# A Nanobody Against a YjdM Domain

The target is the bacterial Protein YjdM C-terminal domain-containing protein: MWKDAHGNVLQDGDTVTLIKDLKVKGSSSVLKVGTKVKNIRLVEGDHDIDCRIDGFGSMQLKSEFVKKV

Starting nanobody, numbered sequentially like the target: QVQLVESGGGLVQAGDSLRLACAASGITFSIEIMGWFRQAPGKEREYIARILKSTGNTYYADSVKGRYTISRDNAKNTAYLQMNSLKPEDTANYYCAADGPYVYPRGQSPYDYWGQGTQVTVSS

This is the structural model for those sequences.
């Protein structure tokens, strides 16, 4: 079961926002706190969320860095 | 510039408990997450648990929920994995891993730092 940073249950298709600035690995870019990420896909493994972010394409997130909208 | 050293592995009997420790050294202020993985012979590496430095929040793989507990001593930069009710199926090399607050392009490793592993063997 996937939960956001506040313990709310996440589901495929949810919209989340970042609760912390996250550096884009392998880049100088930073995604700021409050950035919206729509239509997430939950996965099992070493991260929790597959998503797409405008300007960056396909990205991987850990659920402890997001909150459900 | 971060080194992770696991300890506490060994040979135990089914039903026993074991506590693993992962000590981080070096430039540890960049670490936000510490976690544990395991790999049994002939199997893919399996995520177990992780703990967030800033909040202490914990996350567990379903395969170990209820039996394993991750904790952290921030003063020592050490994460612990308490493993209870051990089964022969838990036999594996257990790896500590650590990472910063990142988002990852597809295909990039989600953890920058890895320990060398500590062997846990559970006999029936």
């Amino acid at each position: 079961m996937w939960k956001d940073a506040h313990g709310n249950v996440l589901q495929d298709g949810d919209t989340v926002t970042l609760i912390k600035d996250l550096k884009v690995k392998g880049s100088s870019s930073v995604l700021k706190v409050g950035t919206k990420v729509k239509n997430i896909r939950l996965v099992e493994g070493d991260h929790d969320i597959d998503c797409r972010i405008d300007g960056f394409g396909s990205m991987q997130l850990k659920s402890e860095f997001v909150k459900k909208v | 510039q971060v080194q992770l050293v696991e300890s506490g592995g060994g040979l135990v009997q089914a039903g026993d408990s074991l506590r693993l420790a992962c000590a981080a050294s070096g430039i540890t202020f960049s670490i936000e997450i510490m976690g544990w993985f395991r790999q049994a012979p002939g199997k893919e590496r399996e995520y177990i648990a992780r703990i967030l430095k800033s909040t202490g929040n914990t996350y567990y793989a379903d395969s170990v929920k209820g039996r394993y507990t991750i904790s952290r001593d921030n003063a020592k930069n050490t994460a612990y994995l308490q493993m209870n009710s051990l089964k022969p199926e838990d036999t594996a090399n257990y790896y500590c891993a650590a990472d910063g607050p990142y988002v990852y392009p597809r295909g990039q490793s989600p953890y920058d730092y890895w320990g060398q592993g500590t062997q846990v063997t559970v006999s029936s």

All structures and binding effects described here are computed predictions, not measurements.

## R50W

The binder's R50, in CDR2, forms salt bridges with target D48 and E64. Predicted affinity following R50W turns out lower. Tryptophan lies against E64 and donates a hydrogen bond to it, but a neutral ring is probably a poor substitute for a positive charge among carboxylates.

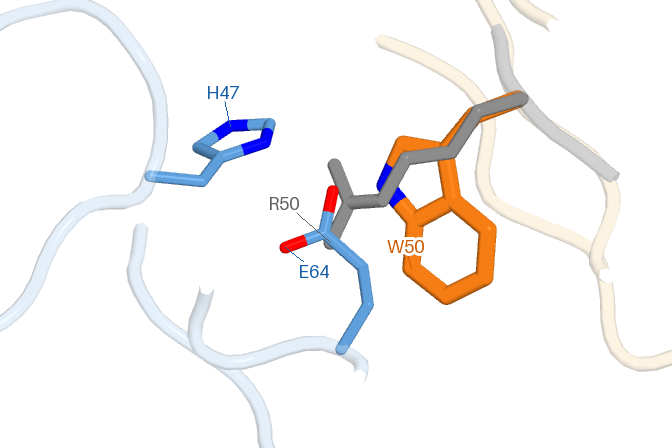
R50W near target H47 and E64, with the old binder laid onto the new pose, the old side chain in gray, the new in orange and target residues in blue. Dashes in these pictures mark polar contacts in a single prediction; the text follows the consensus of the predictions, so the two can differ.

## R50Q

Glutamine offers the same target carboxylates, D48 and E64, a polar but uncharged partner in place of arginine. Following R50Q, modelled binding is reduced. The mutant cannot be placed reliably on the target, so its contacts are unknown.

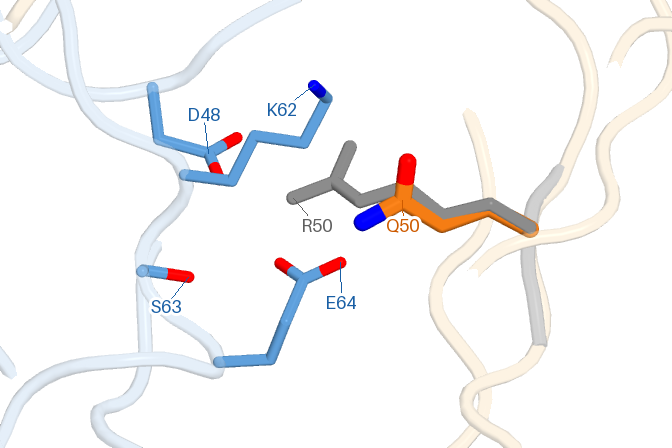
R50Q laid onto the earlier design's pose, beside target D48, K62, S63 and E64.

## Y104F

In CDR3, the binder's Y104 rests against target K25 and Q60 and makes a backbone hydrogen bond with Q60. According to the structural model, Y104F leaves binding essentially unaffected. Phenylalanine keeps these contacts and also touches target H47, suggesting that the hydroxyl is dispensable. The parent sequence is retained.

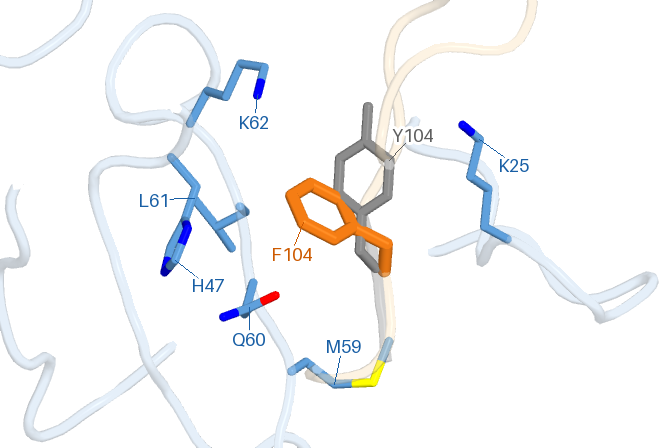
Y104F among target K25, H47, Q60 and K62.

## P105R

The next CDR3 residue, P105, leans on target M59. In the P105R mutant, the predicted interaction is roughly preserved. Arginine still meets M59 and hydrogen bonds to the backbone of target F56, while binder R106 loses its backbone bond to target S58. Gain and loss may cancel, and proline stays.

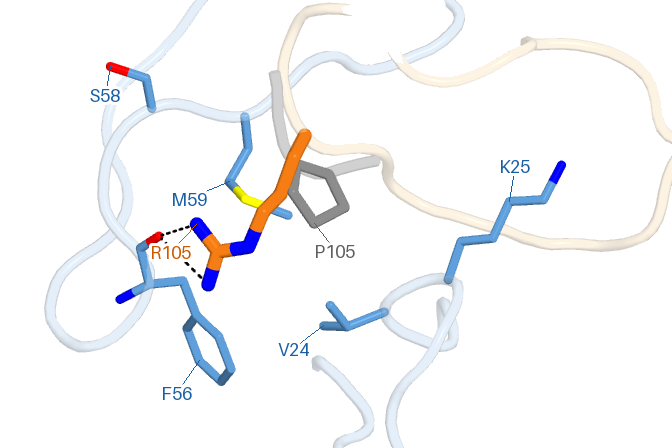
P105R with target F56, S58 and M59.

## S54T

The binder's S54, in CDR2, only grazes target K20. Computed binding after S54T is about the same. Threonine is equally peripheral, so its extra methyl group apparently finds little to do. The mutation is not kept.

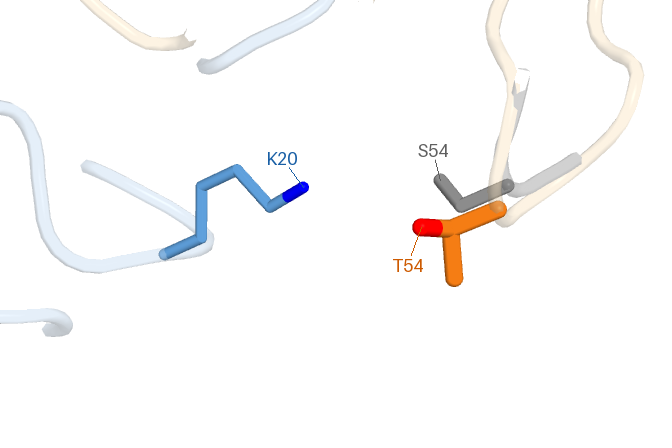
S54T near target K20.

## Y102W

The ring of binder Y102, in CDR3, lies against target K23 and K25, whose long side chains offer hydrocarbon surface as well as charge. Predicted affinity following Y102W turns out lower. Tryptophan touches the same lysines, so the larger ring finds no new partner, but the contacts do not explain the decline.

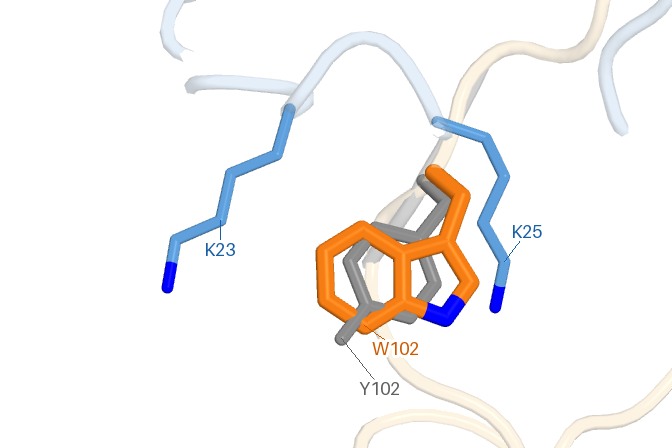
Y102W beside target K23 and K25.

## E32T

In CDR1, the binder's E32 forms a salt bridge with target K20 and touches F65. Following E32T, modelled binding is largely unaltered. The pose shifts, bringing threonine against target K62. Binder S30 and G100 gain hydrogen bonds to target E64 and K62, respectively, while binder R50 loses its bridge to target D48 and P101 its backbone bond to target K23. One set of contacts seems to replace another, and E32 is retained.

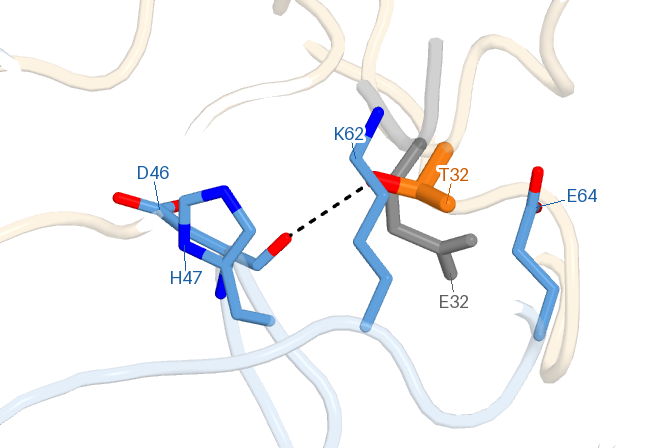
E32T with target D46, H47, K62 and E64, the old binder laid onto the new pose.

## G107F

The binder's G107, in CDR3, barely reaches target Q60. According to the structural model, G107F decreases binding. The new ring makes no lasting contact with the target. Glycine allows backbone angles that other residues resist, so the mutation may strain the loop for no return.

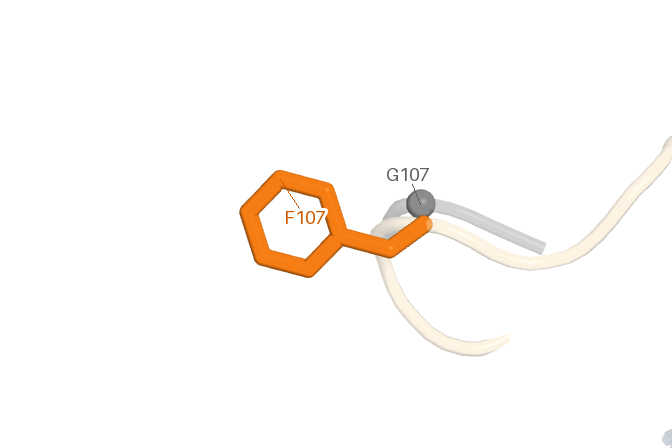
G107F, with no target residue close enough to be drawn.

## V103Y

The binder's V103, in CDR3, nestles among hydrophobic target residues L22, V24, L31, M59 and L61, while its backbone hydrogen bonds with K23 and K25. In the V103Y mutant, the predicted interaction is weakened. Tyrosine reaches further, to target I53, but the backbone bond to K25 disappears. The pocket probably cannot take the ring without displacing the loop.

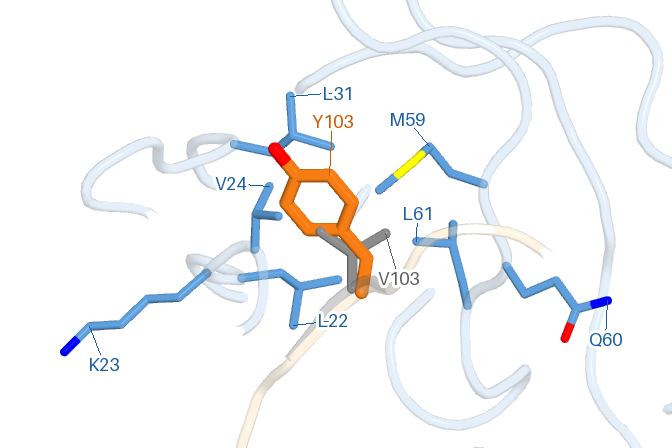
V103Y among target L22, K23, V24, L31, M59 and L61.

## L52A

In CDR2, the binder's L52 presses against target E64 and F65, on a short helix. Computed binding after L52A is stronger, and the mutant becomes the parent sequence. Alanine touches only E64, but binder I33 now reaches that glutamate too, and the backbone of binder Q108 hydrogen bonds to target H47. Removing bulk may let neighbouring residues settle more comfortably on the target.

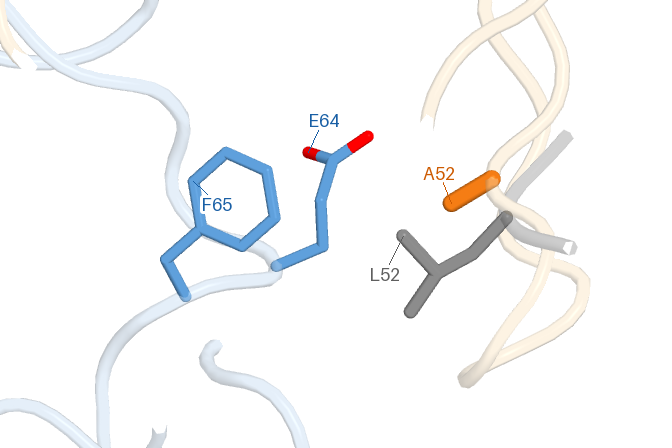
L52A beside target E64 and F65.

## P105I

In the new parent sequence, binder P105 rests against target K25. Predicted affinity following P105I turns out about unchanged. Isoleucine contacts target M59 instead. The backbone of binder P110 gains a hydrogen bond to target K62, while that of G107 loses one to target Q60. The exchange appears even, and proline stays.

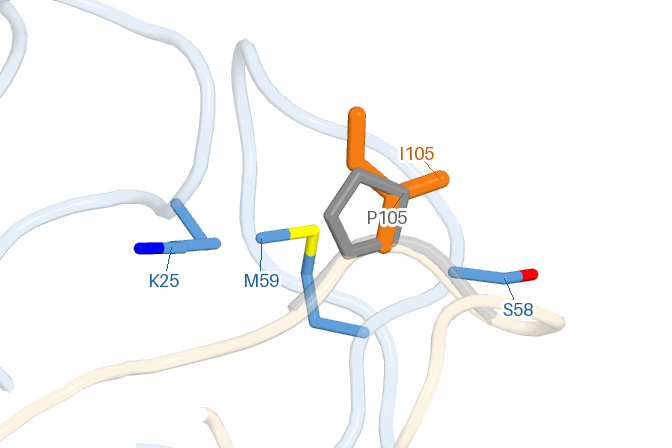
P105I with target K25, S58 and M59.

## V103Y with A52 present

Binder V103 still occupies the target's hydrophobic pocket, with backbone bonds to K23 and K25. Following V103Y in this parent sequence, modelled binding is greatly reduced. No dependable pose emerges, so the cause cannot be seen, though the result again fits a pocket better sized for valine.

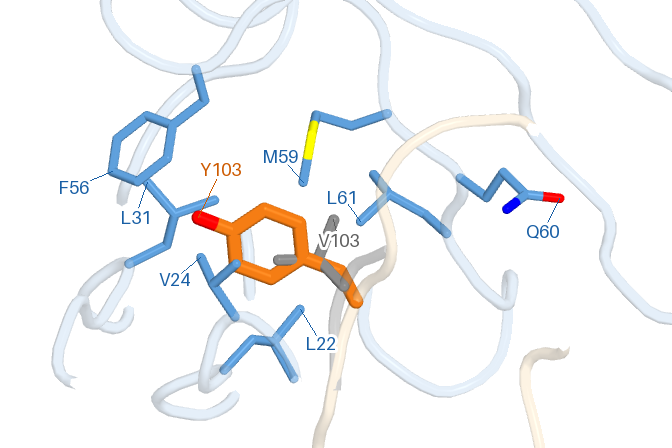
V103Y with target L22, V24, L31, M59 and L61.

## R50P

The binder's R50 now touches target K62 while bridging to D48 and E64. According to the structural model, R50P decreases binding. Proline only brushes target H47 and E64, and binder R106 loses its backbone bond to target S58. Binder Y104 gains a hydrogen bond to target D48, but this apparently cannot make up for the missing ion pairs.

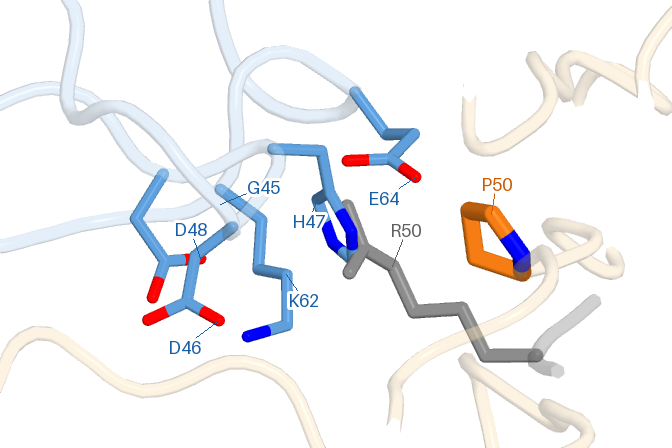
R50P near target H47, D48, K62 and E64.

## R50Q with A52 present

Glutamine again replaces the binder arginine that pairs with target D48 and E64. In this R50Q mutant, the predicted interaction is weakened. Glutamine scarcely touches target K62, and binder V103 loses contact with target L22. Aromatic, cyclic and polar replacements all fall short, which points to a need for arginine's charge and reach.

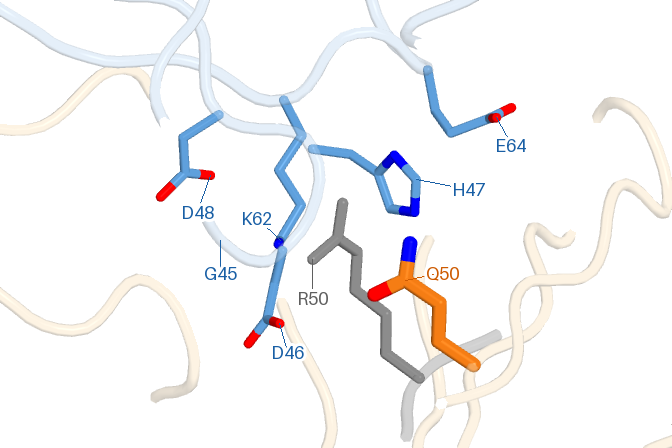
R50Q near target D46, D48, K62 and E64.

## N57L

The binder's N57, in CDR2, makes only glancing contact with target D4 and E64. Computed binding after N57L is stronger, and the mutation joins L52A in the parent sequence. Leucine settles against target A5 and E64, probably covering the alanine methyl group and the glutamate's hydrocarbon stem better than an amide can. Elsewhere, binder Y47 gains contact with target G45 and D46, and binder R50 hydrogen bonds to the D46 backbone, although binder Q108 releases target H47.

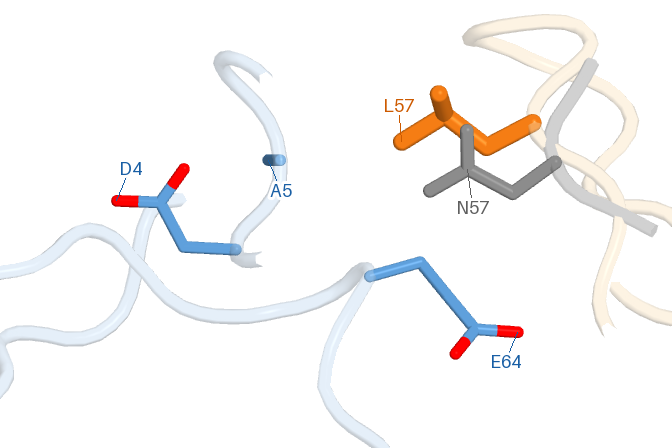
N57L beside target D4, A5 and E64.

## R106L

In this parent sequence, CDR3 residue R106 forms a salt bridge with target D50 and lies along Q60. Predicted affinity following R106L turns out lower. Leucine contacts target S58, with a backbone hydrogen bond, but cannot pair with D50. Binder R50 also loses its salt bridge and other contacts with target D46. These losses likely outweigh a new bridge between binder D99 and target K62.

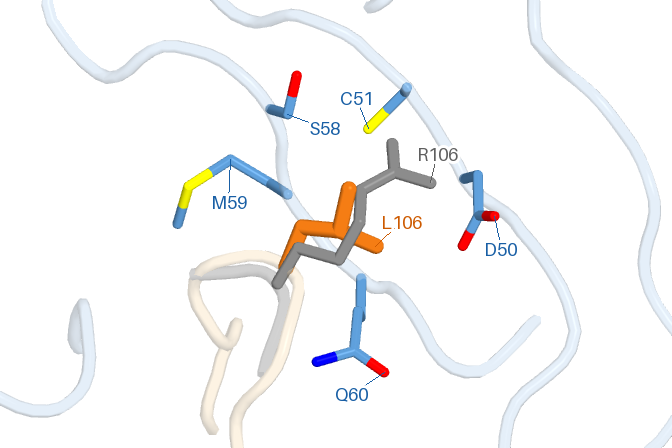
R106L with target D50, S58 and Q60.

## P105V

Binder P105 now touches both target K25 and M59. Following P105V, modelled binding is sharply reduced. Valine keeps only M59, and binder R50 loses its bridge to target D46. Proline may help hold the loop in shape, but arginine and isoleucine are tolerated in earlier parent sequences, so the size of the drop is not well explained.

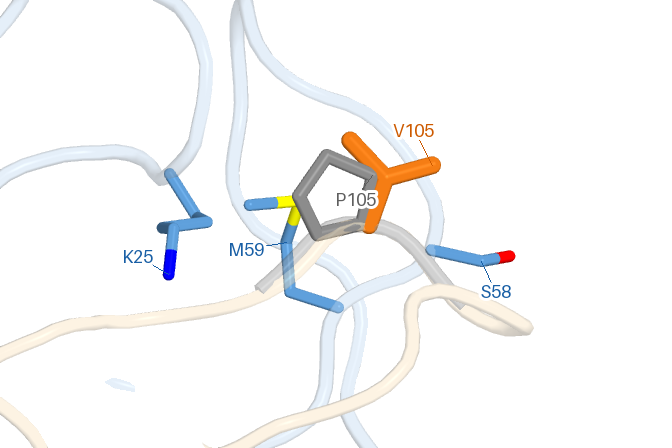
P105V with target K25, S58 and M59.

## P105F

Phenylalanine puts an aromatic ring where the binder's proline meets target K25 and M59. According to the structural model, P105F decreases binding. The ring reaches target V24, F56 and M59 but leaves K25. Contacts also change far away: binder R50 and Y59 meet target W2, while binder Y47 loses target G45 and D46. The local hydrophobic gain may come at the expense of the wider fit.

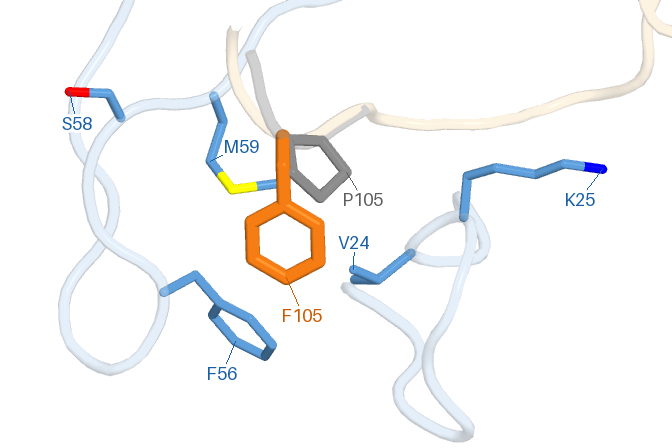
P105F among target V24, K25, F56 and M59.

## Y59K

In CDR2, the binder's Y59 lies against target S63 and E64, hydrogen bonding to S63 and to the backbones of K3 and E64. In the Y59K mutant, the predicted interaction is strengthened, and the mutation is kept. Lysine retains the bonds to K3 and S63 and still rests against E64. No new salt bridge appears, so the contacts alone do not explain the gain, though a positive charge plausibly suits the nearby target D4, D48 and E64.

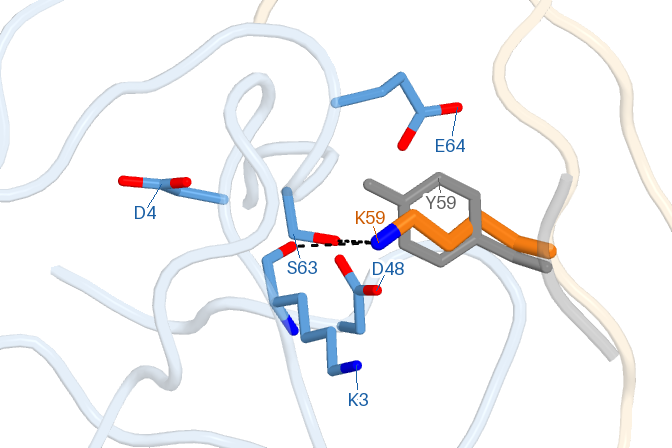
Y59K among target K3, D4, D48, S63 and E64.

## What the target wants from a binder

The best design, L52A+N57L+Y59K, has a confidently modelled interface and is predicted to bind far better than the starting nanobody.

Final sequence: QVQLVESGGGLVQAGDSLRLACAASGITFSIEIMGWFRQAPGKEREYIARIAKSTGLTKYADSVKGRYTISRDNAKNTAYLQMNSLKPEDTANYYCAADGPYVYPRGQSPYDYWGQGTQVTVSS

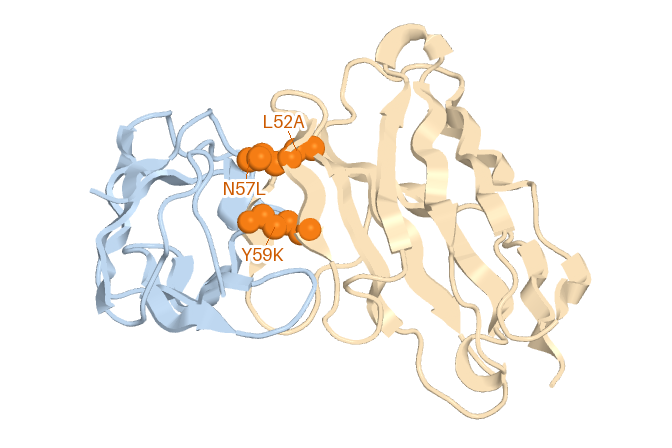
The final complex, with the target in pale blue, the binder in pale orange and the side chains changed by L52A+N57L+Y59K as orange spheres.

The predictions favor a CDR3 that bonds backbone to backbone with target K23, K25, S58 and Q60 and places a compact hydrophobic residue, V103, among target L22, V24, L31, M59 and L61. Around it they favor tyrosine at binder position 102, either tyrosine or phenylalanine at 104, and glycine at 107. Proline is the safest choice at 105, where no replacement improves on it.

They also favor matching charges. Binder R50 pairs with target D46, D48 and E64 in the final model, and binder R106 with target D50. Binder D99 and D112 pair with target K25, although neither is tested by mutation, while the bridge from binder E32 to target K20 appears replaceable.

The predicted gains all lie in CDR2, around target E64: a small side chain at binder position 52, a hydrophobic one at 57 and lysine at 59. The models argue against removing the arginine at 50 or 106, and against adding bulk at 102, 103 or 107, even when a larger side chain touches more of the target.